# Designing a nanobody against a ferredoxin domain protein

The target is a (2Fe-2S) ferredoxin domain-containing protein from Actinomycetes.

Target sequence: MRDYVTVCRGCCCGTVKKHPDFDHEHQLARLRELAAGSGGRLSVRTADCLDACESSNVLVVKPRGQQPVWLGFALDDGVVDDVASWLEEGGPLPERLALNRVSPPKPVKKSKRK

Starting nanobody: EVQLVESGGGLVQPGGSLRLSCAASGFTSNILPLSWVRQAPGKGLEWVATIAVDDDFKDYVDSVKGRFTISRDNAKKSLYLQMNSLRAEDTAVYYCAALSSSGGPGGKRRTYRGQGTLVTVSS

A model of the two together, with the target as the first chain:
Amino acid sequence: MRDYVTVCRGCCCGTVKKHPDFDHEHQLARLRELAAGSGGRLSVRTADCLDACESSNVLVVKPRGQQPVWLGFALDDGVVDDVASWLEEGGPLPERLALNRVSPPKPVKKSKRK
Amino acid sequence: EVQLVESGGGLVQPGGSLRLSCAASGFTSNILPLSWVRQAPGKGLEWVATIAVDDDFKDYVDSVKGRFTISRDNAKKSLYLQMNSLRAEDTAVYYCAALSSSGGPGGKRRTYRGQGTLVTVSS
């Protein structure tokens, strides 16, 4: 069983155009370092547009044995530390991360297909 | 100094309505999303709703969608939660909450929430 973090890196997510004062590449690099040092317990991936640009930057975190949590407004280095601590300790979503929580975006593909 | 003060809680029957208010002050760099969170007796903290300051982004936990409406008045520095069709499971202490964080290196995350306002839904 693994923990997963998906980092949104498409549309407006992770761009200096929308968020010029934040080091998006450093954030991703820190997450990848955590995964590399985890002995296979943590998997980090990027995704093109998660349809959540209004709450960018977005991380989707799935702790082992728990449902995924969508974290929006992830525009500080501290969010990486809080996620790492949460995944190491386990248990419910910590208060500090709860304030980043957003819903998954609704699927809109069905209505546009028809 | 950041201060958040909730009001508007009380005892209400199932199906009733309440409007919670939160007066926010002391923000010096003030573009934060604001949230309502709640804690039922003996339970952990549950996120309820978020409103972004710069965008028309509003979001709700599924259990309150269609019943609760988050809003803000930037001129009054106030956050609101209109709660309709209240149910017993909505009984909780409700807090408005903010996260203050720098986007730069070494930035620290600080959470702020008020003292809370109790909502009791009981017949």

Every structure and binding outcome here is a computer prediction, with nothing measured in the lab.

## Candidate 1

The starting nanobody is the first template, and the substitution is arginine 109 to lysine, in its CDR3 loop. Arg109 forms salt bridges with target Asp76 and Asp82, rests against Gly78 and Val79, and hydrogen-bonds to Asn100 and the Arg96 backbone.

Predicted affinity falls, and no reliable pose emerges. Lysine keeps the charge, but its shorter reach may matter in this sequence background.

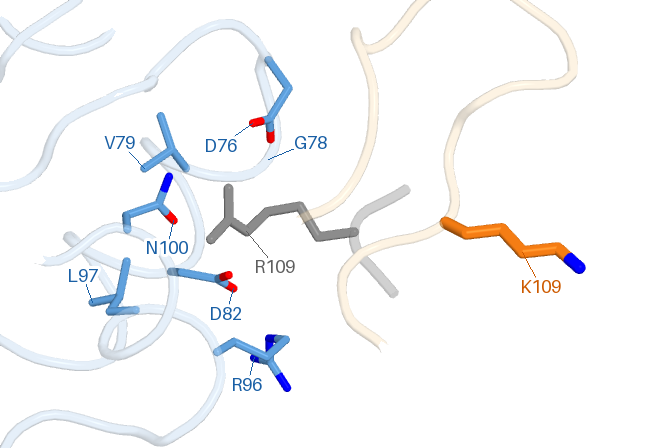
Arginine 109 to lysine, overlaid on the template pose near Asp76 and Asp82, with the old side chain gray, the new orange and target residues blue. Dashes in these pictures mark polar contacts in a single prediction; only those that persist from model to model count as bonds in the text.

## Candidate 2

CDR3 takes serine 101 to asparagine and arginine 109 to leucine. Both original residues contact target Asp76, the serine through a hydrogen bond.

The candidate ranks lower and cannot be placed with confidence. Leucine cannot form salt bridges, a plausible cost, though the asparagine may contribute too.

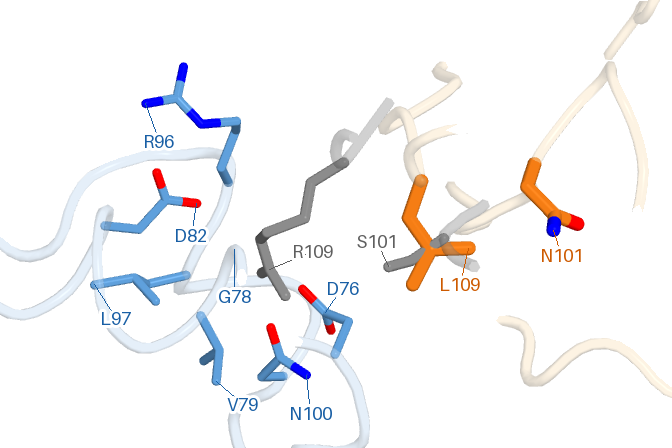
Arginine 109 to leucine and serine 101 to asparagine, overlaid on the template pose near target Asp76 and Asp82.

## Candidate 3

Proline 33 to leucine in CDR1 comes with aspartate 56 to asparagine in CDR2. Pro33 lies against target Phe73, while Asp56 has no lasting partner.

The modelled interaction gets stronger, and this becomes the template. Leu33 still meets Phe73, and the binder's Gly106 backbone gains a hydrogen bond to target Asp77, although framework residues Leu45, Trp47 and Tyr60 lose contacts. The larger leucine may fit the aromatic ring better, but neither substitution is tested alone.

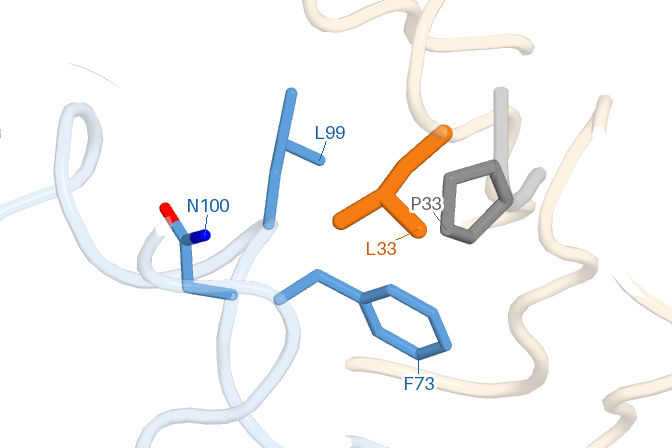
Proline 33 to leucine, with target Phe73, Leu99 and Asn100.

## Candidate 4

Next come phenylalanine 57 to valine in CDR2 and leucine 99 to phenylalanine in CDR3. Phe57 covers target Glu54, Ser55, Phe73 and Val102, and the binder's Leu99 meets the target's own Leu99.

Predicted affinity falls sharply, leaving no dependable pose. Valine probably covers less surface, while the new ring may crowd a snug contact between leucines.

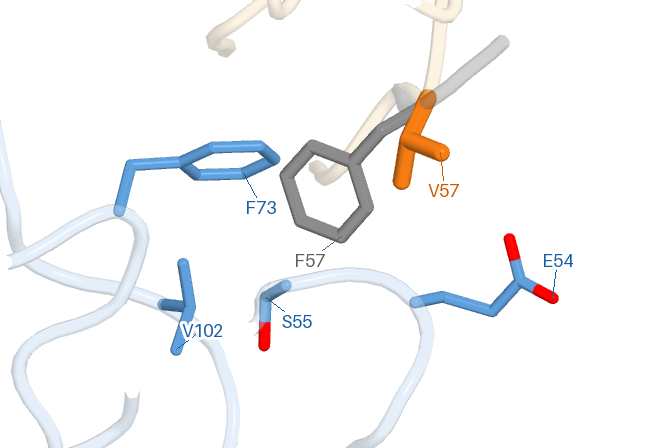
Phenylalanine 57 to valine, overlaid on the template pose near target Glu54, Ser55, Phe73 and Val102.

## Candidate 5

This candidate combines serine 101 to tyrosine with arginine 109 to glutamate. Ser101 now only grazes target Asp76, while Arg109 still pairs with Asp76 and Asp82.

It ranks far lower, with no trustworthy pose. The aspartates would be expected to repel glutamate, and tyrosine's bulk could add strain.

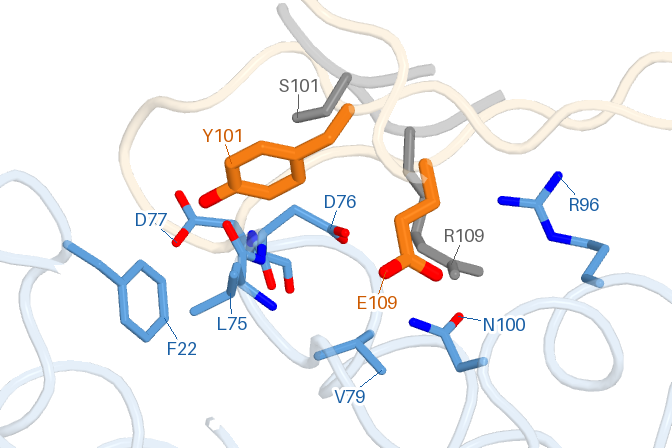
Arginine 109 to glutamate and serine 101 to tyrosine, overlaid on the template pose near target Asp76 and Asp77.

## Candidate 6

Phenylalanine 57 to valine returns, now with proline 105 to serine in CDR3. Phe57 spans the patch around target Phe73, and Pro105 brushes target Asp77.

The ranking holds about level, so the template stays. Val57 only skims Phe73, and Ser105 skims target Asp77 and Asp81. Binder Leu32 and Leu33 gain contacts, perhaps compensating, while Gly106 and Arg113 lose theirs. Valine's tolerance here casts suspicion on the binder's Phe99 in candidate 4.

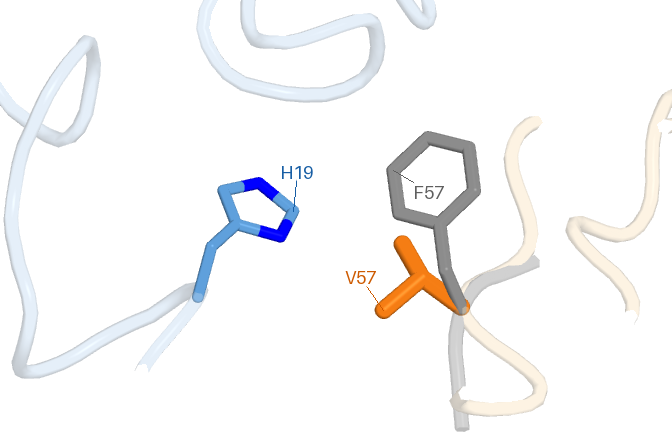
Phenylalanine 57 to valine near target His19, with the old binder overlaid on the new pose.

## Candidate 7

The lone substitution is leucine 32 to asparagine in CDR1, where Leu32 lightly touches target Phe73 and Leu75.

Predicted affinity is essentially unchanged, and the template is kept. Asn32 finds no stable partner, while binder Leu45 meets target Glu95 and binder Trp47 meets target Arg101 and Val102. The leucine's light contact appears dispensable.

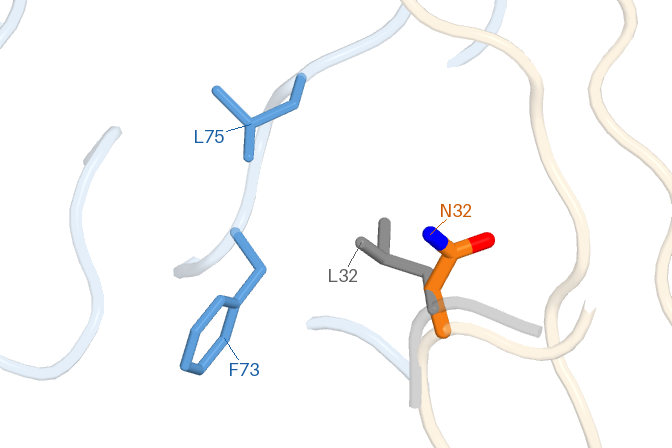
Leucine 32 to asparagine, with target Phe73 and Leu75.

## Candidate 8

Alanine 52 to asparagine in CDR2 joins threonine 111 to valine in CDR3. Ala52 sits against target Phe73, and Thr111 against target Leu99.

The candidate ranks about the same and is set aside. Asn52 keeps the Phe73 contact, and Val111 leans on target Arg96. Binder Ser35 reaches target Leu99, but binder Gly106 loses its hydrogen bond, so gains and losses may cancel.

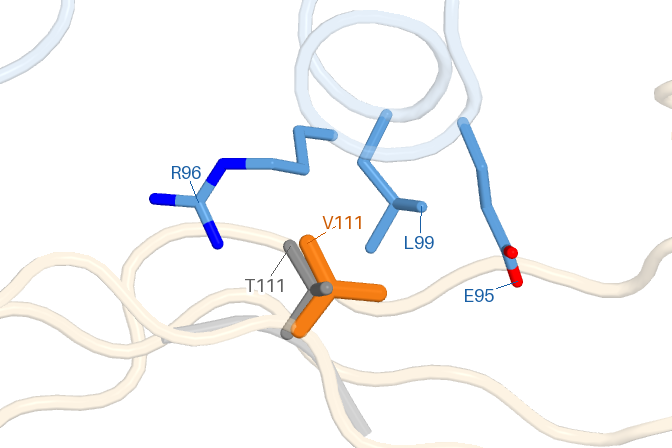
Threonine 111 to valine, with target Glu95, Arg96 and Leu99.

## Candidate 9

Leucine 33 to proline restores the original neighbor of target Phe73. It is paired with lysine 58 to threonine, at a CDR2 position without persistent target contact.

The modelled interaction gets weaker. Pro33 still touches Phe73, Thr58 stays unengaged, and binder Tyr60 regains a backbone hydrogen bond to target Ser103. Together with candidate 3, this suggests leucine suits position 33 better, although both comparisons include a second substitution.

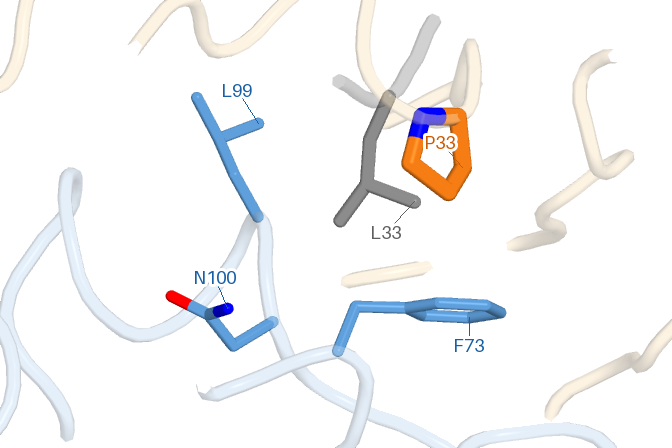
Leucine 33 to proline, with target Phe73, Leu99 and Asn100.

## Candidate 10

CDR3 receives glycine 106 to valine and arginine 109 to leucine. The Gly106 backbone bonds to target Asp77, near Arg109's salt bridges.

The pair is predicted to diminish binding greatly, and no clear pose results. Leucine again removes the positive charge, and valine may restrict a bend that glycine allows.

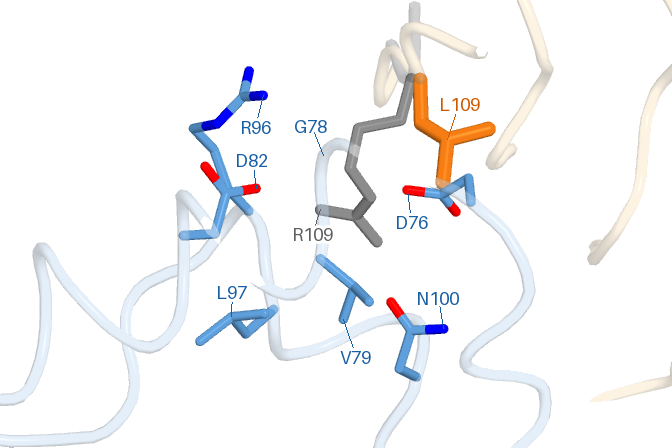
Arginine 109 to leucine, overlaid on the template pose near target Asp76 and Asp82.

## Candidate 11

Also in CDR3 are alanine 98 to aspartate and glycine 107 to alanine. Ala98 just reaches target Leu99, and Gly107 grazes target Asp77 and Gly78.

Predicted affinity falls, and the pose is uncertain. Either a charge beside a hydrophobic contact or a stiffer loop could be responsible.

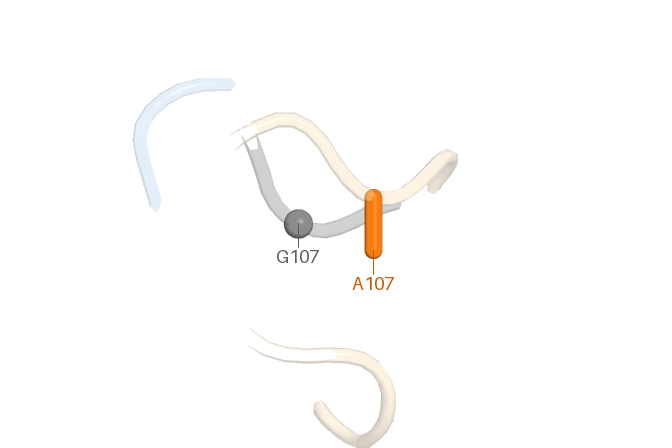
Glycine 107 to alanine, with no target residue close enough to draw.

## Candidate 12

Leucine 99 to histidine accompanies arginine 109 to lysine. The original residues engage target Leu99 and the Asp76 and Asp82 pair, respectively.

This candidate ranks far lower and lacks a convincing pose. The drop exceeds lysine's alone on the earlier template, hinting that polar histidine is a poor partner for the target's leucine.

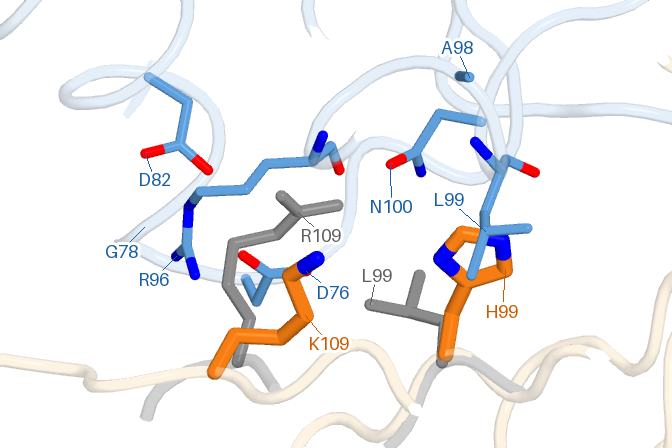
Arginine 109 to lysine and leucine 99 to histidine, overlaid on the template pose near target Asp82 and Leu99.

## Candidate 13

Arginine 109 to lysine now comes with threonine 111 to valine. Arg109 bridges target Asp76 and Asp82, and Thr111 rests on target Leu99.

Predicted affinity rises, and both substitutions enter the template. Lys109 gives up the Asp76 salt bridge but keeps its bonds to target Asp82, Asn100 and the Arg96 backbone. Val111 offers target Leu99 a fully nonpolar side chain. Binder Leu32 settles against target Phe73 and Leu75, and binder Leu45 against target Glu95.

Neither substitution appeared in an improved candidate before, so their value seems to depend on the surrounding sequence. The contacts do not fully explain why.

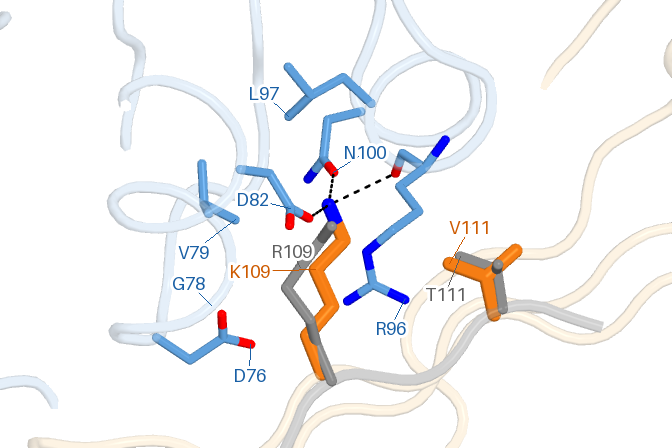
Arginine 109 to lysine and threonine 111 to valine, with target Asp82, Arg96 and Asn100.

## Candidate 14

Threonine 50 to valine in CDR2 is combined with leucine 99 to tryptophan. Thr50 brushes target Leu99 and Arg101, while binder Leu99 presses against that same leucine.

The modelled interaction gets much weaker, with no reliable pose. Every candidate with a ring at binder position 99 has now dropped steeply, suggesting limited room, though each carried another substitution.

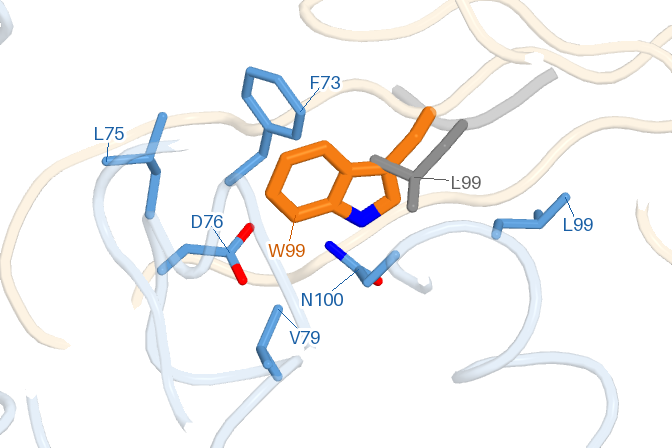
Leucine 99 to tryptophan, with target Phe73, Leu75 and Leu99.

## Candidate 15

Lysine 108 to threonine alters a CDR3 residue in glancing contact with target Asp76.

The ranking hardly moves, and the template stands. Thr108 has no steady partner, and binder Pro105 loses contact with target His26. This lysine's charge seems to contribute little.

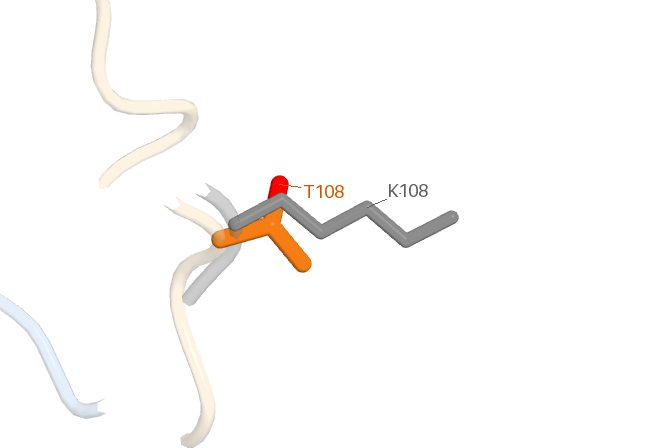
Lysine 108 to threonine, with no target residue within drawing range.

## Candidate 16

Serine 100 to glutamate changes a CDR3 position that makes no consistent target contact.

The substitution is predicted to boost binding and joins the template. Glu100 does not engage the target either, but binder Lys109 gains contact with target Val79. An indirect effect on loop shape is possible, though the contacts leave the cause open.

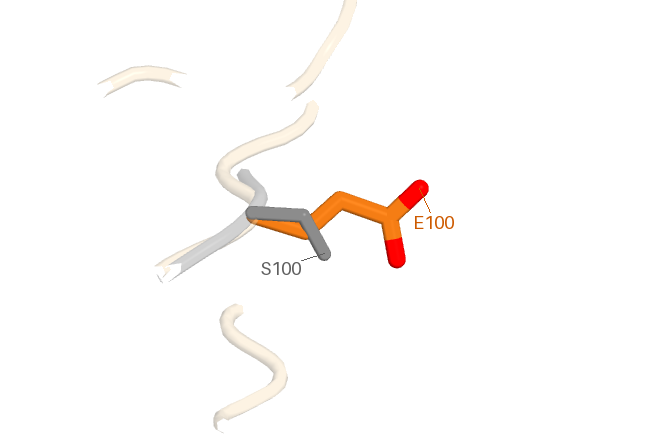
Serine 100 to glutamate, with no target residue near enough to show.

## Candidate 17

Lysine 58 to isoleucine is paired with lysine 108 to threonine. Lys58 has no regular target partner, and Lys108 only skims target Asp76.

The candidate ranks higher and becomes the template. Ile58 remains unengaged and Thr108 grazes Asp76, while binder Trp47 gains contact with target Val102. Thr108 alone was neutral on the previous template, which points tentatively to Ile58 or the combination, acting indirectly.

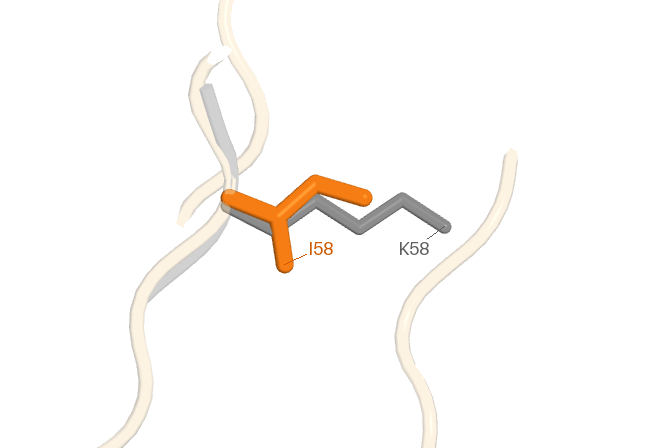
Lysine 58 to isoleucine, with no target residue close enough to appear.

## The resulting nanobody

Candidate 17 is the overall best, ranking far higher than the start, with a moderately confident predicted interface. It carries Leu33, Asn56, Ile58, Glu100, Thr108, Lys109 and Val111.

Final sequence: EVQLVESGGGLVQPGGSLRLSCAASGFTSNILLLSWVRQAPGKGLEWVATIAVDDNFIDYVDSVKGRFTISRDNAKKSLYLQMNSLRAEDTAVYYCAALESSGGPGGTKRVYRGQGTLVTVSS

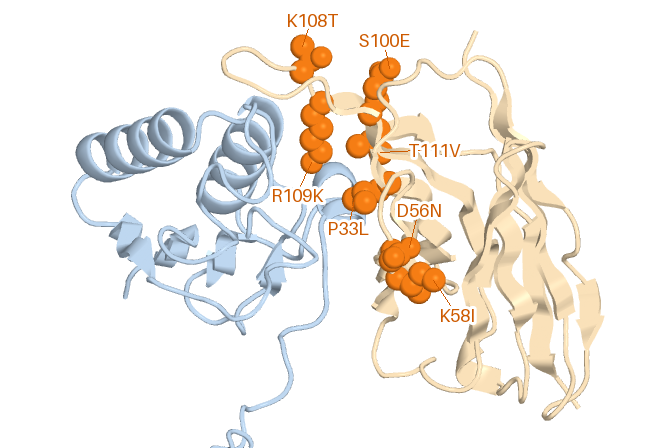
The whole final complex, with the target pale blue, the binder pale orange and side chains that differ from the start as orange spheres.

## What this target wants

The predictions favor a positive side chain at binder position 109, pairing with target Asp82 and hydrogen-bonding to Asn100 and the Arg96 backbone. Arginine serves, while lysine comes out ahead only alongside Val111. Nearby, binder Ser101 bonds to target Asp76, and the backbones of Gly106 and Gly107 to target Asp77, so small residues look safest there.

They also favor hydrophobic cover for target Phe73, from binder Leu32, Leu33, Ala52 and Phe57, and for target Leu99, from binder Ala97, Leu99 and Val111. Leucine appears preferred at binder positions 33 and 99, whereas 32, 52 and 57 tolerate some change. Positions without direct contact can matter too, as Glu100 shows.

The predictions discourage leucine or glutamate at binder position 109, rings at 99, and possibly a negative charge at 98, although all of these warnings rest on paired substitutions.